The nanobody in this run covered a mostly helical face of a bacterial carrier domain-containing protein, where exposed hydrophobic side chains lie beside a few charged ones. All structures and outcomes here were computed, so every change in binding is a prediction and not a measurement.

Target sequence: MRLAALPLTPNGKLDRKALPAPDDSAASSQPFEAPCGEVEERLARIWSELLDLPRVGRHDDFFALGGHSLLAVRLIERMRHEDLHADVASIFTAVSLAELARATTRLKEILL

Starting nanobody sequence: EVQLQASGGGFVQPGGSLRLSCAASGYPLEFLDVGWFRQAPGKEREFVSAIGGVRRPGTYYADSVKGRFTISRDNSKNTVYLQMNSLRAEDTATYYCAPTFLDSAGNFASEYDYWGQGTQVTVSS

Modelled complex:
């Protein structure tokens, strides 16, 4: 197979060796630690469903586990459906489930 | 719900220009990888161009449009634009915008659920 020595191109030229694979080993280099608290538990369930993983630990990074922009849109939609609210920037910048959970609030305000 | 809406299509003579817009409400487009795709009657959807978000900066073009089309983003208007110059009959299609991602083969892809109504571009003498 002939390789283009160029960076990844979006026009269909494939260079699998030039792609950094989503690095599951880097995302899982920390020991597994179960989600702590209701927000972390709910987020972990959502992440596991979206990413098709059997479990998600509190130190896992959504994007390192294989997340991307489309799944982030789905994550936001799922969070809103469950009345979990975070700034969109936090979803794209959080480095762990626990960090996102700290930036997430449950919408339980009485105001209608 | 997050909705991306394409607009700005029309009828144009070969060699003409159009600018398409992709707008969203309720979601800052600056964080998303946004792609333009097109579909001619009886053909499969094909990738046209993409602009990366914070996790994948840059602009990307299919070979067939490189040098003629320019993608850009205006975060103050929460809008992505596709400037199409030197249009040809082969550019005739319905154009869609959607969140995009790189699949395992390194190609930009999207899911049907997130693209709205397209905008028709017709290039005809």
């Amino acid at each position: 197979m002939r390789l283009a020595a160029l960076p990844l191109t979006p026009n269909g030229k494939l260079d699998r060796k030039a792609l950094p694979a989503p690095d599951d080993s880097a995302a899982s280099s920390q020991p597994f630690e179960a989600p702590c608290g209701e927000v972390e538990e709910r987020l972990a369930r959502i992440w596991s469903e979206l990413l098709d993983l059997p479990r998600v630990g509190r130190h896992d990074d959504f994007f390192a586990l294989g997340g991307h922009s489309l799944l982030a849109v789905r994550l936001i939609e799922r969070m809103r459906h469950e009345d979990l609210h975070a700034d969109v920037a936090s979803i794209f910048t959080a480095v762990s489930l626990a960090e996102l959970a700290r930036a997430t609030t449950r919408l339980k305000e009485i105001l209608l | 719900e997050v909705q991306l809406q394409a607009s700005g299509g029309g009828f144009v003579q070969p060699g003409g220009s159009l600018r398409l817009s992709c707008a969203a409400s309720g979601y800052p487009l600056e964080f998303l990888d946004v792609g333009w795709f097109r579909q001619a009657p009886g053909k499969e959807r094909e990738f046209v161009s993409a602009i990366g978000g914070v996790r994948r900066p840059g602009t990307y073009y299919a070979d067939s449009v490189k040098g003629r089309f320019t993608i850009s983003r205006d975060n103050s208007k929460n809008t992505v634009y596709l400037q199409m110059n030197s249009l040809r009959a082969e550019d005739t299609a319905t154009y869609y915008c959607a969140p995009t991602f790189l699949d395992s083969a390194g190609n930009f892809a999207s899911e049907y659920d997130y693209w709205g109504q397209g905008t028709q571009v017709t290039v005809s003498s």

Residues are numbered sequentially along each chain, not by an antibody scheme. At the start, the binder's CDR1 lay over the target's Ser69, Val73, Ile76, Val88, Ala89 and Phe92. CDR2 reached Phe63 and Phe92, while CDR3 covered His68, Leu70, Val73, Arg74 and Glu77. Each trial was built on the working design, the best one so far, and compared with it. All swaps were in the binder.

Trial 1 combined F101K, A105V and Y114A in CDR3. Phe101 had rested on the target's His68 and Leu70, and Ala105 had no stable contact. Tyr114 had lain against Leu70, Val73, Arg74 and Glu77, hydrogen bonding to the last. Predicted binding was reduced, and the variant could not be placed on the target with confidence. Removing two aromatic rings from around Leu70 was a plausible cause, though the swaps were not separated.

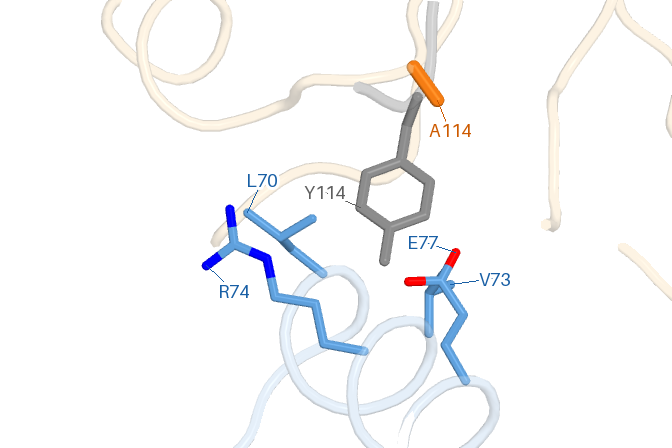
Y114A beside the target's Leu70, Val73, Arg74 and Glu77, with the old side chain gray, the new one orange and target residues blue. The close-ups each come from a single predicted structure, whose polar contacts are dashed; some don't hold up in repeat predictions, and the text doesn't count them.

Trial 2 made L102K and A105G, at CDR3 positions with no lasting hold on the target. The pair was predicted to be tolerated, with no clear gain, and was set aside. Both new residues stayed off the interface. As the binder shifted, its Tyr27 gained a hydrogen bond to the target's Glu77 and its Arg55 lost one to the Phe92 backbone, changes that may have cancelled.

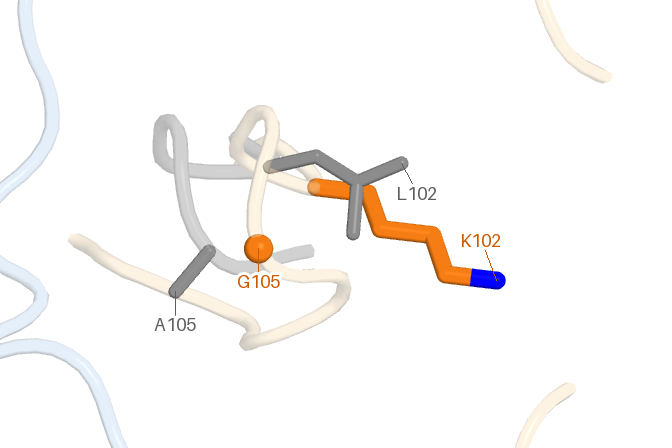
L102K and A105G, with the old binder laid onto the new pose and no target residue near enough to draw.

Trial 3 tested L32I in CDR1, where the leucine had touched the target's Ser69. Predicted binding was essentially unchanged. The binder moved and Ile32 met Val73 and Phe92, natural partners for a branched hydrocarbon, but this alone did not displace the starting design.

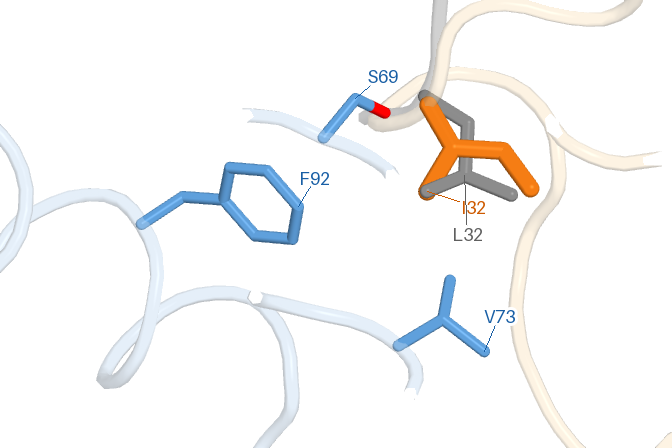
L32I with the target's Ser69, Val73 and Phe92.

Trial 4 paired L32I with F108W in CDR3. Leu32 had lain against Ser69, whereas Phe108 had no regular target contact. The modelled interaction got much stronger, and this became the working design. Ile32 again met Val73 and Phe92, while Trp108 stayed off the target. In the shifted pose, the binder's Val2 settled against Glu77 with a backbone hydrogen bond, and its Asp113 formed a salt bridge with Arg74. Since L32I alone had been neutral, the gain needed the tryptophan, which perhaps acted by shaping CDR3. Whether it also needed Ile32 was not tested.

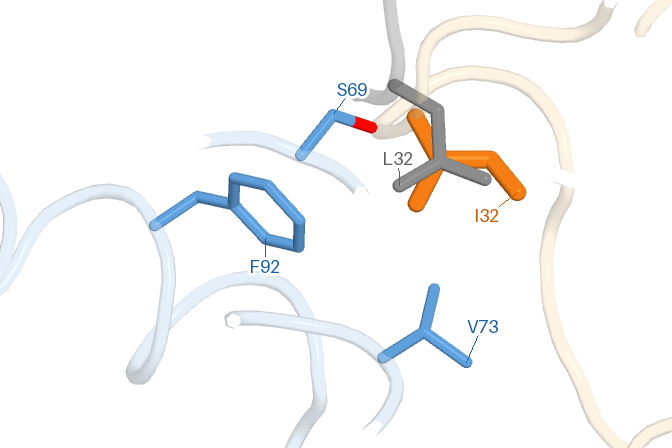
L32I in the double variant, with the target's Ser69, Val73 and Phe92.

Trial 5 introduced D33A in CDR1. Asp33 had sat against the target's Ser69 and made a backbone hydrogen bond with it. The swap was predicted to be damaging. Ala33 kept the bond but lost the close fit, and the pose changed. The binder's Glu1 moved away from the like-charged Glu77, evidently without making up the loss. The aspartate side chain therefore seemed to matter in its own right.

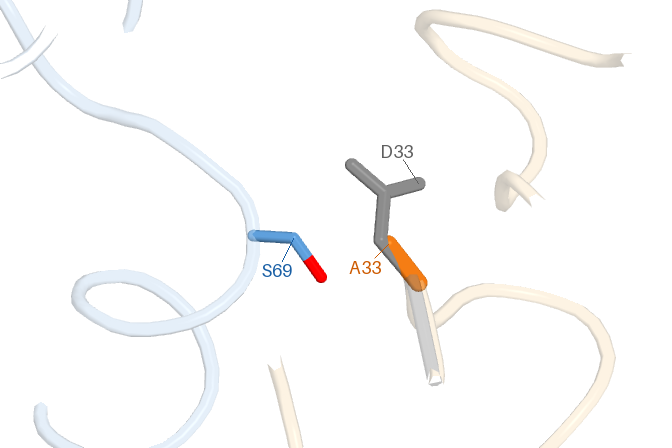
D33A near the target's Ser69, with the old binder laid onto the new pose.

Trial 6 lengthened that same Ser69-facing aspartate with D33E. Predicted binding was sharply reduced. Glu33 preserved the charge, the backbone bond and the packing, so the contacts did not explain the drop. The pose shifted here too, suggesting that aspartate's exact size helped seat the binder.

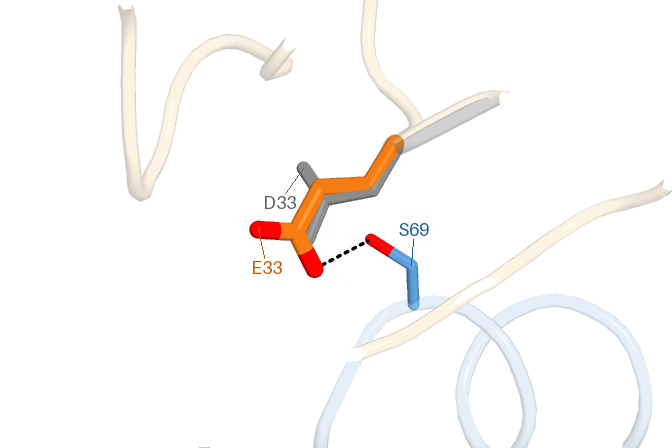
D33E near the target's Ser69, with the old binder laid onto the new pose.

Trial 7 added a hydroxyl, through F101Y, to the CDR3 ring lying on the target's His68 and Leu70. This was predicted to be advantageous and was carried forward. Tyr101 touched the same residues and made no new hydrogen bond, leaving the gain without an evident structural cause.

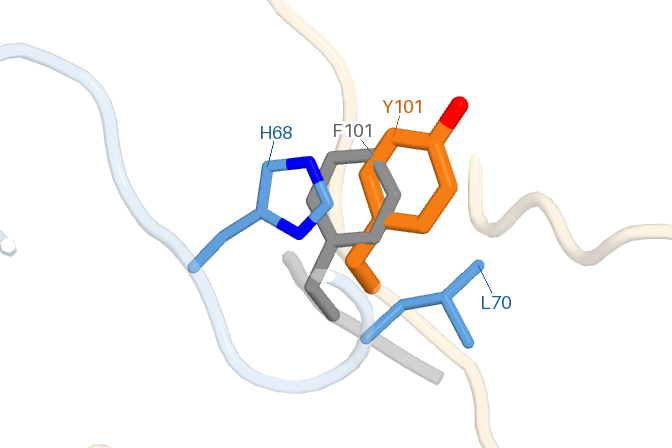
F101Y with the target's His68 and Leu70.

Trial 8 altered CDR1 with Y27W, I32W and D33Q. Tyr27 had contacted the target's Ile76 and Val88, Ile32 had contacted Val73 and Phe92, and Asp33 had held Ser69. The modelled interaction got far weaker, and no reliable pose emerged. Two tryptophans may have crowded the loop, but the set also replaced the sensitive Asp33, so no single swap could be blamed.

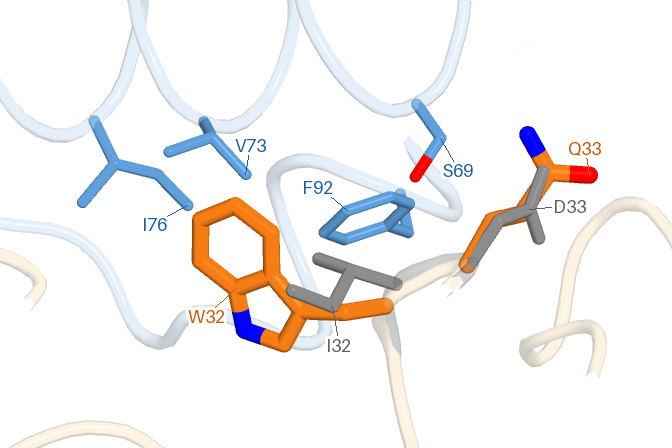
I32W and D33Q laid onto the earlier design's pose, with the target's Ser69, Val73, Ile76 and Phe92.

Trial 9 used Y27L to replace the CDR1 ring that lay on Ile76 and Val88. Predicted binding improved, and Leu27 joined the working design. The leucine only grazed the target's Val73 in a shifted pose. With so little direct contact, the smaller side chain may have helped by letting the rest of the binder settle.

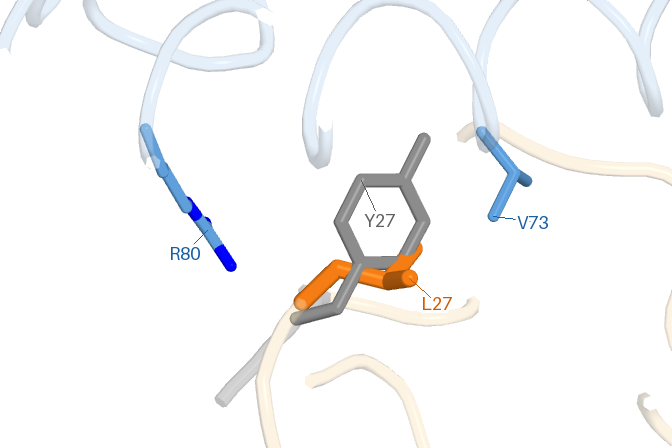
Y27L near the target's Val73 and Arg80, with the old binder laid onto the new pose.

Trial 10 brought together Y101W, D113Y and Y114I in CDR3. Tyr101 had covered the target's His68 and Leu70, and Asp113 had paired with Arg74. Tyr114 had lain against Val73, Arg74 and Glu77, hydrogen bonding to both charged residues. The combination was predicted to be severely damaging. Trp101 kept its predecessor's partners, Tyr113 offered Arg74 a hydrogen bond in place of the salt bridge, and Ile114 lost touch with the target. The binder slid, bringing its Ile32 and Pro99 onto Ser69 while Asp33 lost its packing there and Val54 left Phe92. Losing Tyr114 probably contributed, though it was not isolated.

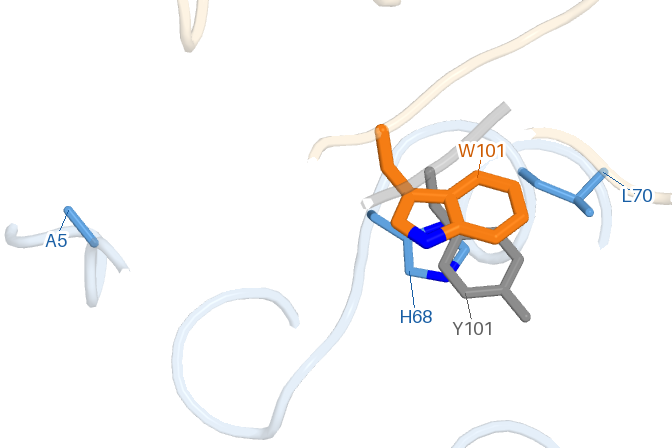
Y101W with the target's Ala5, His68 and Leu70.

Trial 11 comprised R55N in CDR2 and Y112R and Y114S in CDR3. Arg55 had leaned on the target's Phe63 and Phe92, Tyr112 on Leu6, and Tyr114 on Val73, Arg74 and Glu77. Predicted binding fell steeply. Asn55 merely brushed Arg2, Phe63 and Phe92, Arg112 had no stable partner, and Ser114 skimmed Leu70 and Arg74. The binder's Asp33 again lost its packing on Ser69. The short polar side chains at 55 and 114 probably could not cover the surface that the long ones had.

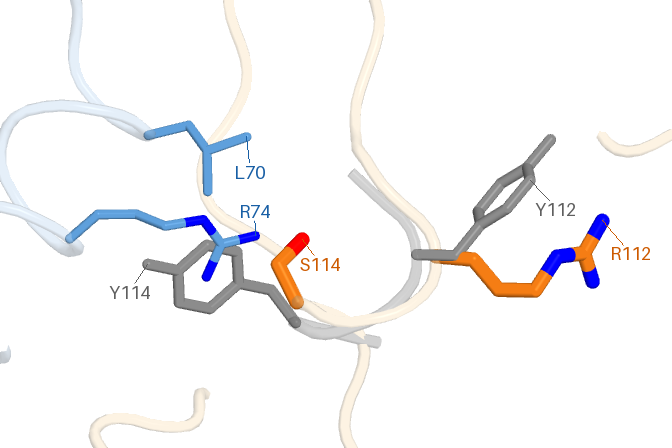
Y114S and Y112R near the target's Leu70 and Arg74, with the old binder laid onto the new pose.

Trial 12 joined A105G, at a position away from the interface, with D113K, which reversed the charge paired with the target's Arg74. The modelled interaction stayed about as strong, and neither swap was kept. Gly105 remained out of contact, Lys113 formed a salt bridge with Glu77, and the binder's Tyr114 lost its hydrogen bond to Arg74. With opposite charges a helical turn apart, the target apparently offered a partner for either sign.

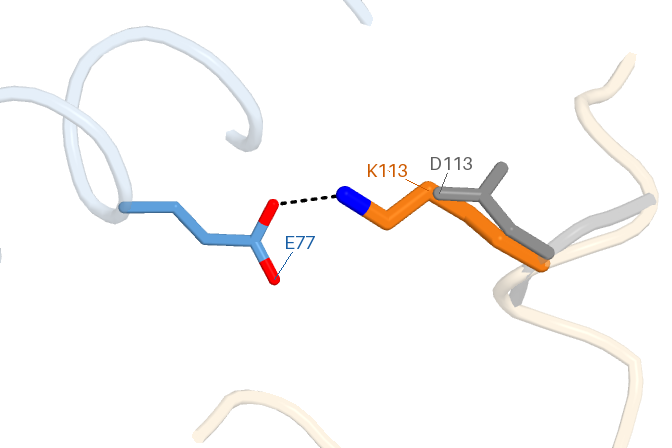
D113K near the target's Glu77, with the old binder laid onto the new pose.

Trial 13 changed all three loops with P28N, R55K and Y114R. Pro28 had touched the target's Val88, Arg55 had touched Phe63 and Phe92, and Tyr114 had spanned Val73, Arg74 and Glu77. The modelled interaction got weaker. Asn28 came away from the target, while Lys55 kept both aromatic partners and added a hydrogen bond to the Phe92 backbone. Arg114 made a salt bridge with Glu77 but lacked the ring's packing. The new polar links seemingly did not repay the lost hydrophobic contact.

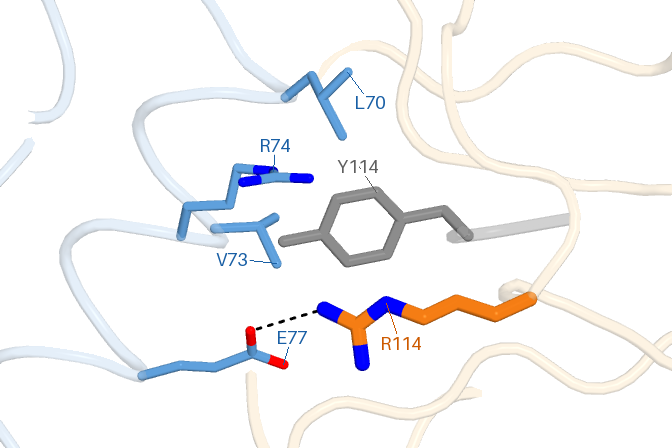
Y114R with the target's Leu70, Val73, Arg74 and Glu77.

Trial 14 combined L29I in CDR1 with Y112D and D113K in CDR3. Leu29 had no consistent target contact, Tyr112 had rested on Leu6, and Asp113 had paired with Arg74. The set was predicted to be advantageous, and all three swaps entered the working design. Ile29 and Asp112 stayed off the target, Lys113 paired with Glu77, and Tyr114 again gave up its bond to Arg74. Because D113K had brought no gain alongside A105G, the other swaps probably played a part, perhaps through loop shape or charge balance.

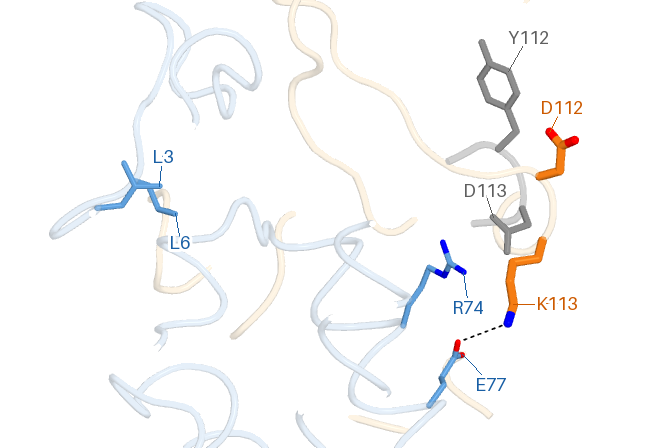
D113K and Y112D with the target's Leu3, Leu6, Arg74 and Glu77.

Trial 15 took the hydroxyl back off the ring on His68 and Leu70 with Y101F. The reversal was predicted to be tolerated, and Tyr101 stayed. Phe101 kept the same contacts, suggesting that the ring did the packing and that the hydroxyl's earlier benefit depended on the surrounding sequence.

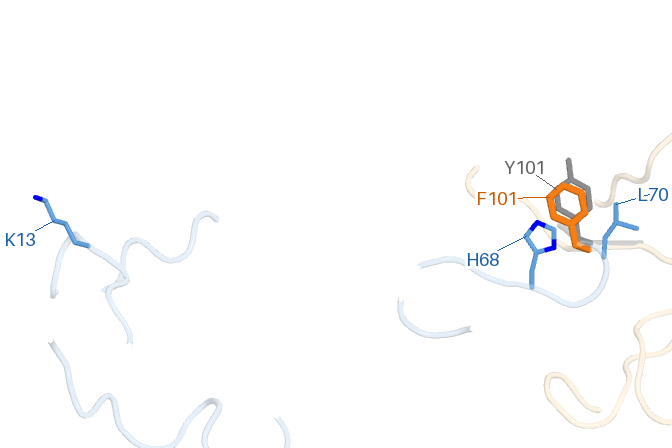
Y101F with the target's Lys13, His68 and Leu70.

Trial 16 restored the original CDR1 tyrosine with L27Y, where leucine by then only lightly touched Ile76 and Val88. Predicted binding was reduced. Tyr27 did pack against the target's Val73, so closer contact was not itself a benefit. As in trial 9, the smaller side chain seemed to suit the loop better.

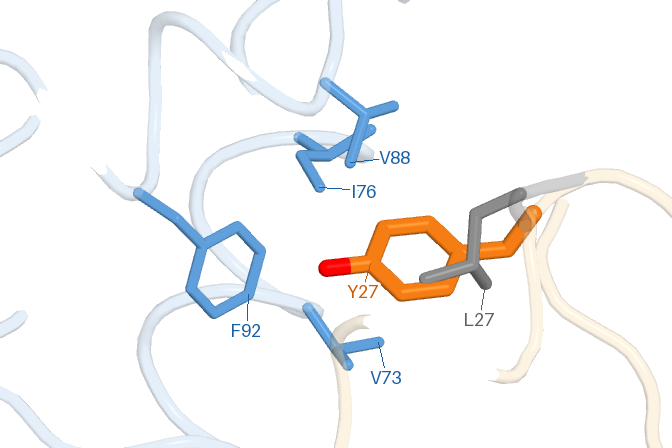
L27Y with the target's Val73, Ile76, Val88 and Phe92.

Trial 17 made P99S at the start of CDR3, where proline had sat against the target's Leu70. The modelled interaction weakened. Ser99 made only glancing contact with Leu70 and Val73. Proline's nonpolar ring probably matched this patch better, and its rigidity may have steadied the loop.

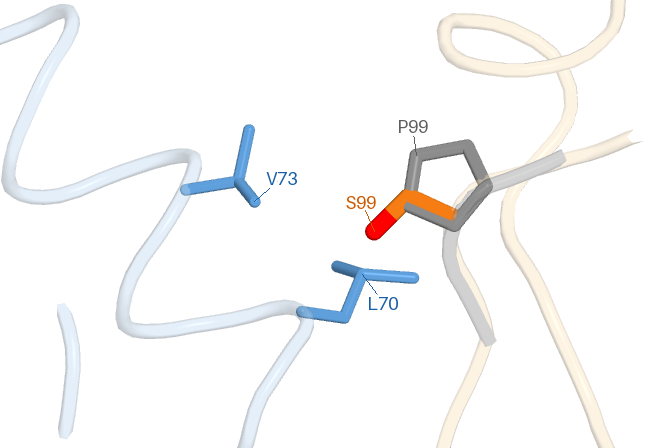
P99S near the target's Leu70 and Val73, with the old binder laid onto the new pose.

The best design overall came from trial 14 and carried Y27L, L29I, L32I, F101Y, F108W, Y112D and D113K. Its predicted binding was greatly improved over the start, and its interface was modelled with confidence.

Final nanobody sequence: EVQLQASGGGFVQPGGSLRLSCAASGLPIEFIDVGWFRQAPGKEREFVSAIGGVRRPGTYYADSVKGRFTISRDNSKNTVYLQMNSLRAEDTATYYCAPTYLDSAGNWASEDKYWGQGTQVTVSS

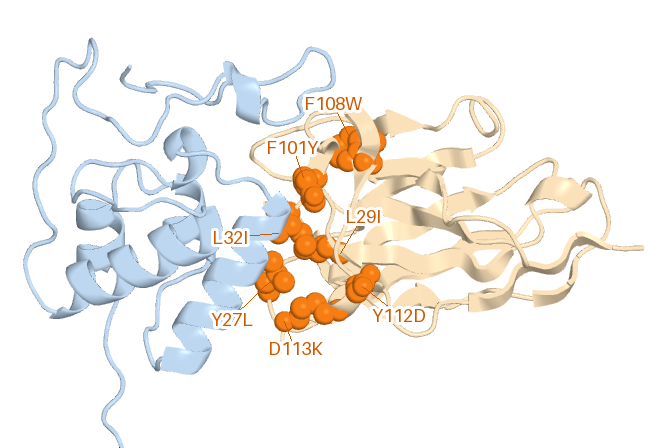
The whole final complex, with the target pale blue, the binder pale orange and side chains that differ from the start as orange spheres.

On this target, the predictions favored nonpolar cover for two patches. Around Leu70 and Val73, that meant the binder's Pro99, a phenylalanine or tyrosine at 101, and Tyr114, which also hydrogen bonded to Glu77. Around Val88 and Phe92, it meant Pro28, Phe31, Ile32 and Val54, with a long side chain at 55 reaching Phe63. Polar anchors completed the fit: Asp33 at the target's Ser69, Glu111 with Arg74, either aspartate or lysine at 113 for Arg74 or Glu77 respectively, and backbone bonds from Val2 to Glu77 and Gly26 to Arg80. Leucine was preferred to tyrosine at 27, and Trp108 helped alongside Ile32 without touching the target. The predictions argued against shortening or lengthening Asp33 and against serine at 99. They also disfavored every variant that replaced Tyr114 or put tryptophans in CDR1, although those changes were only ever made together with others.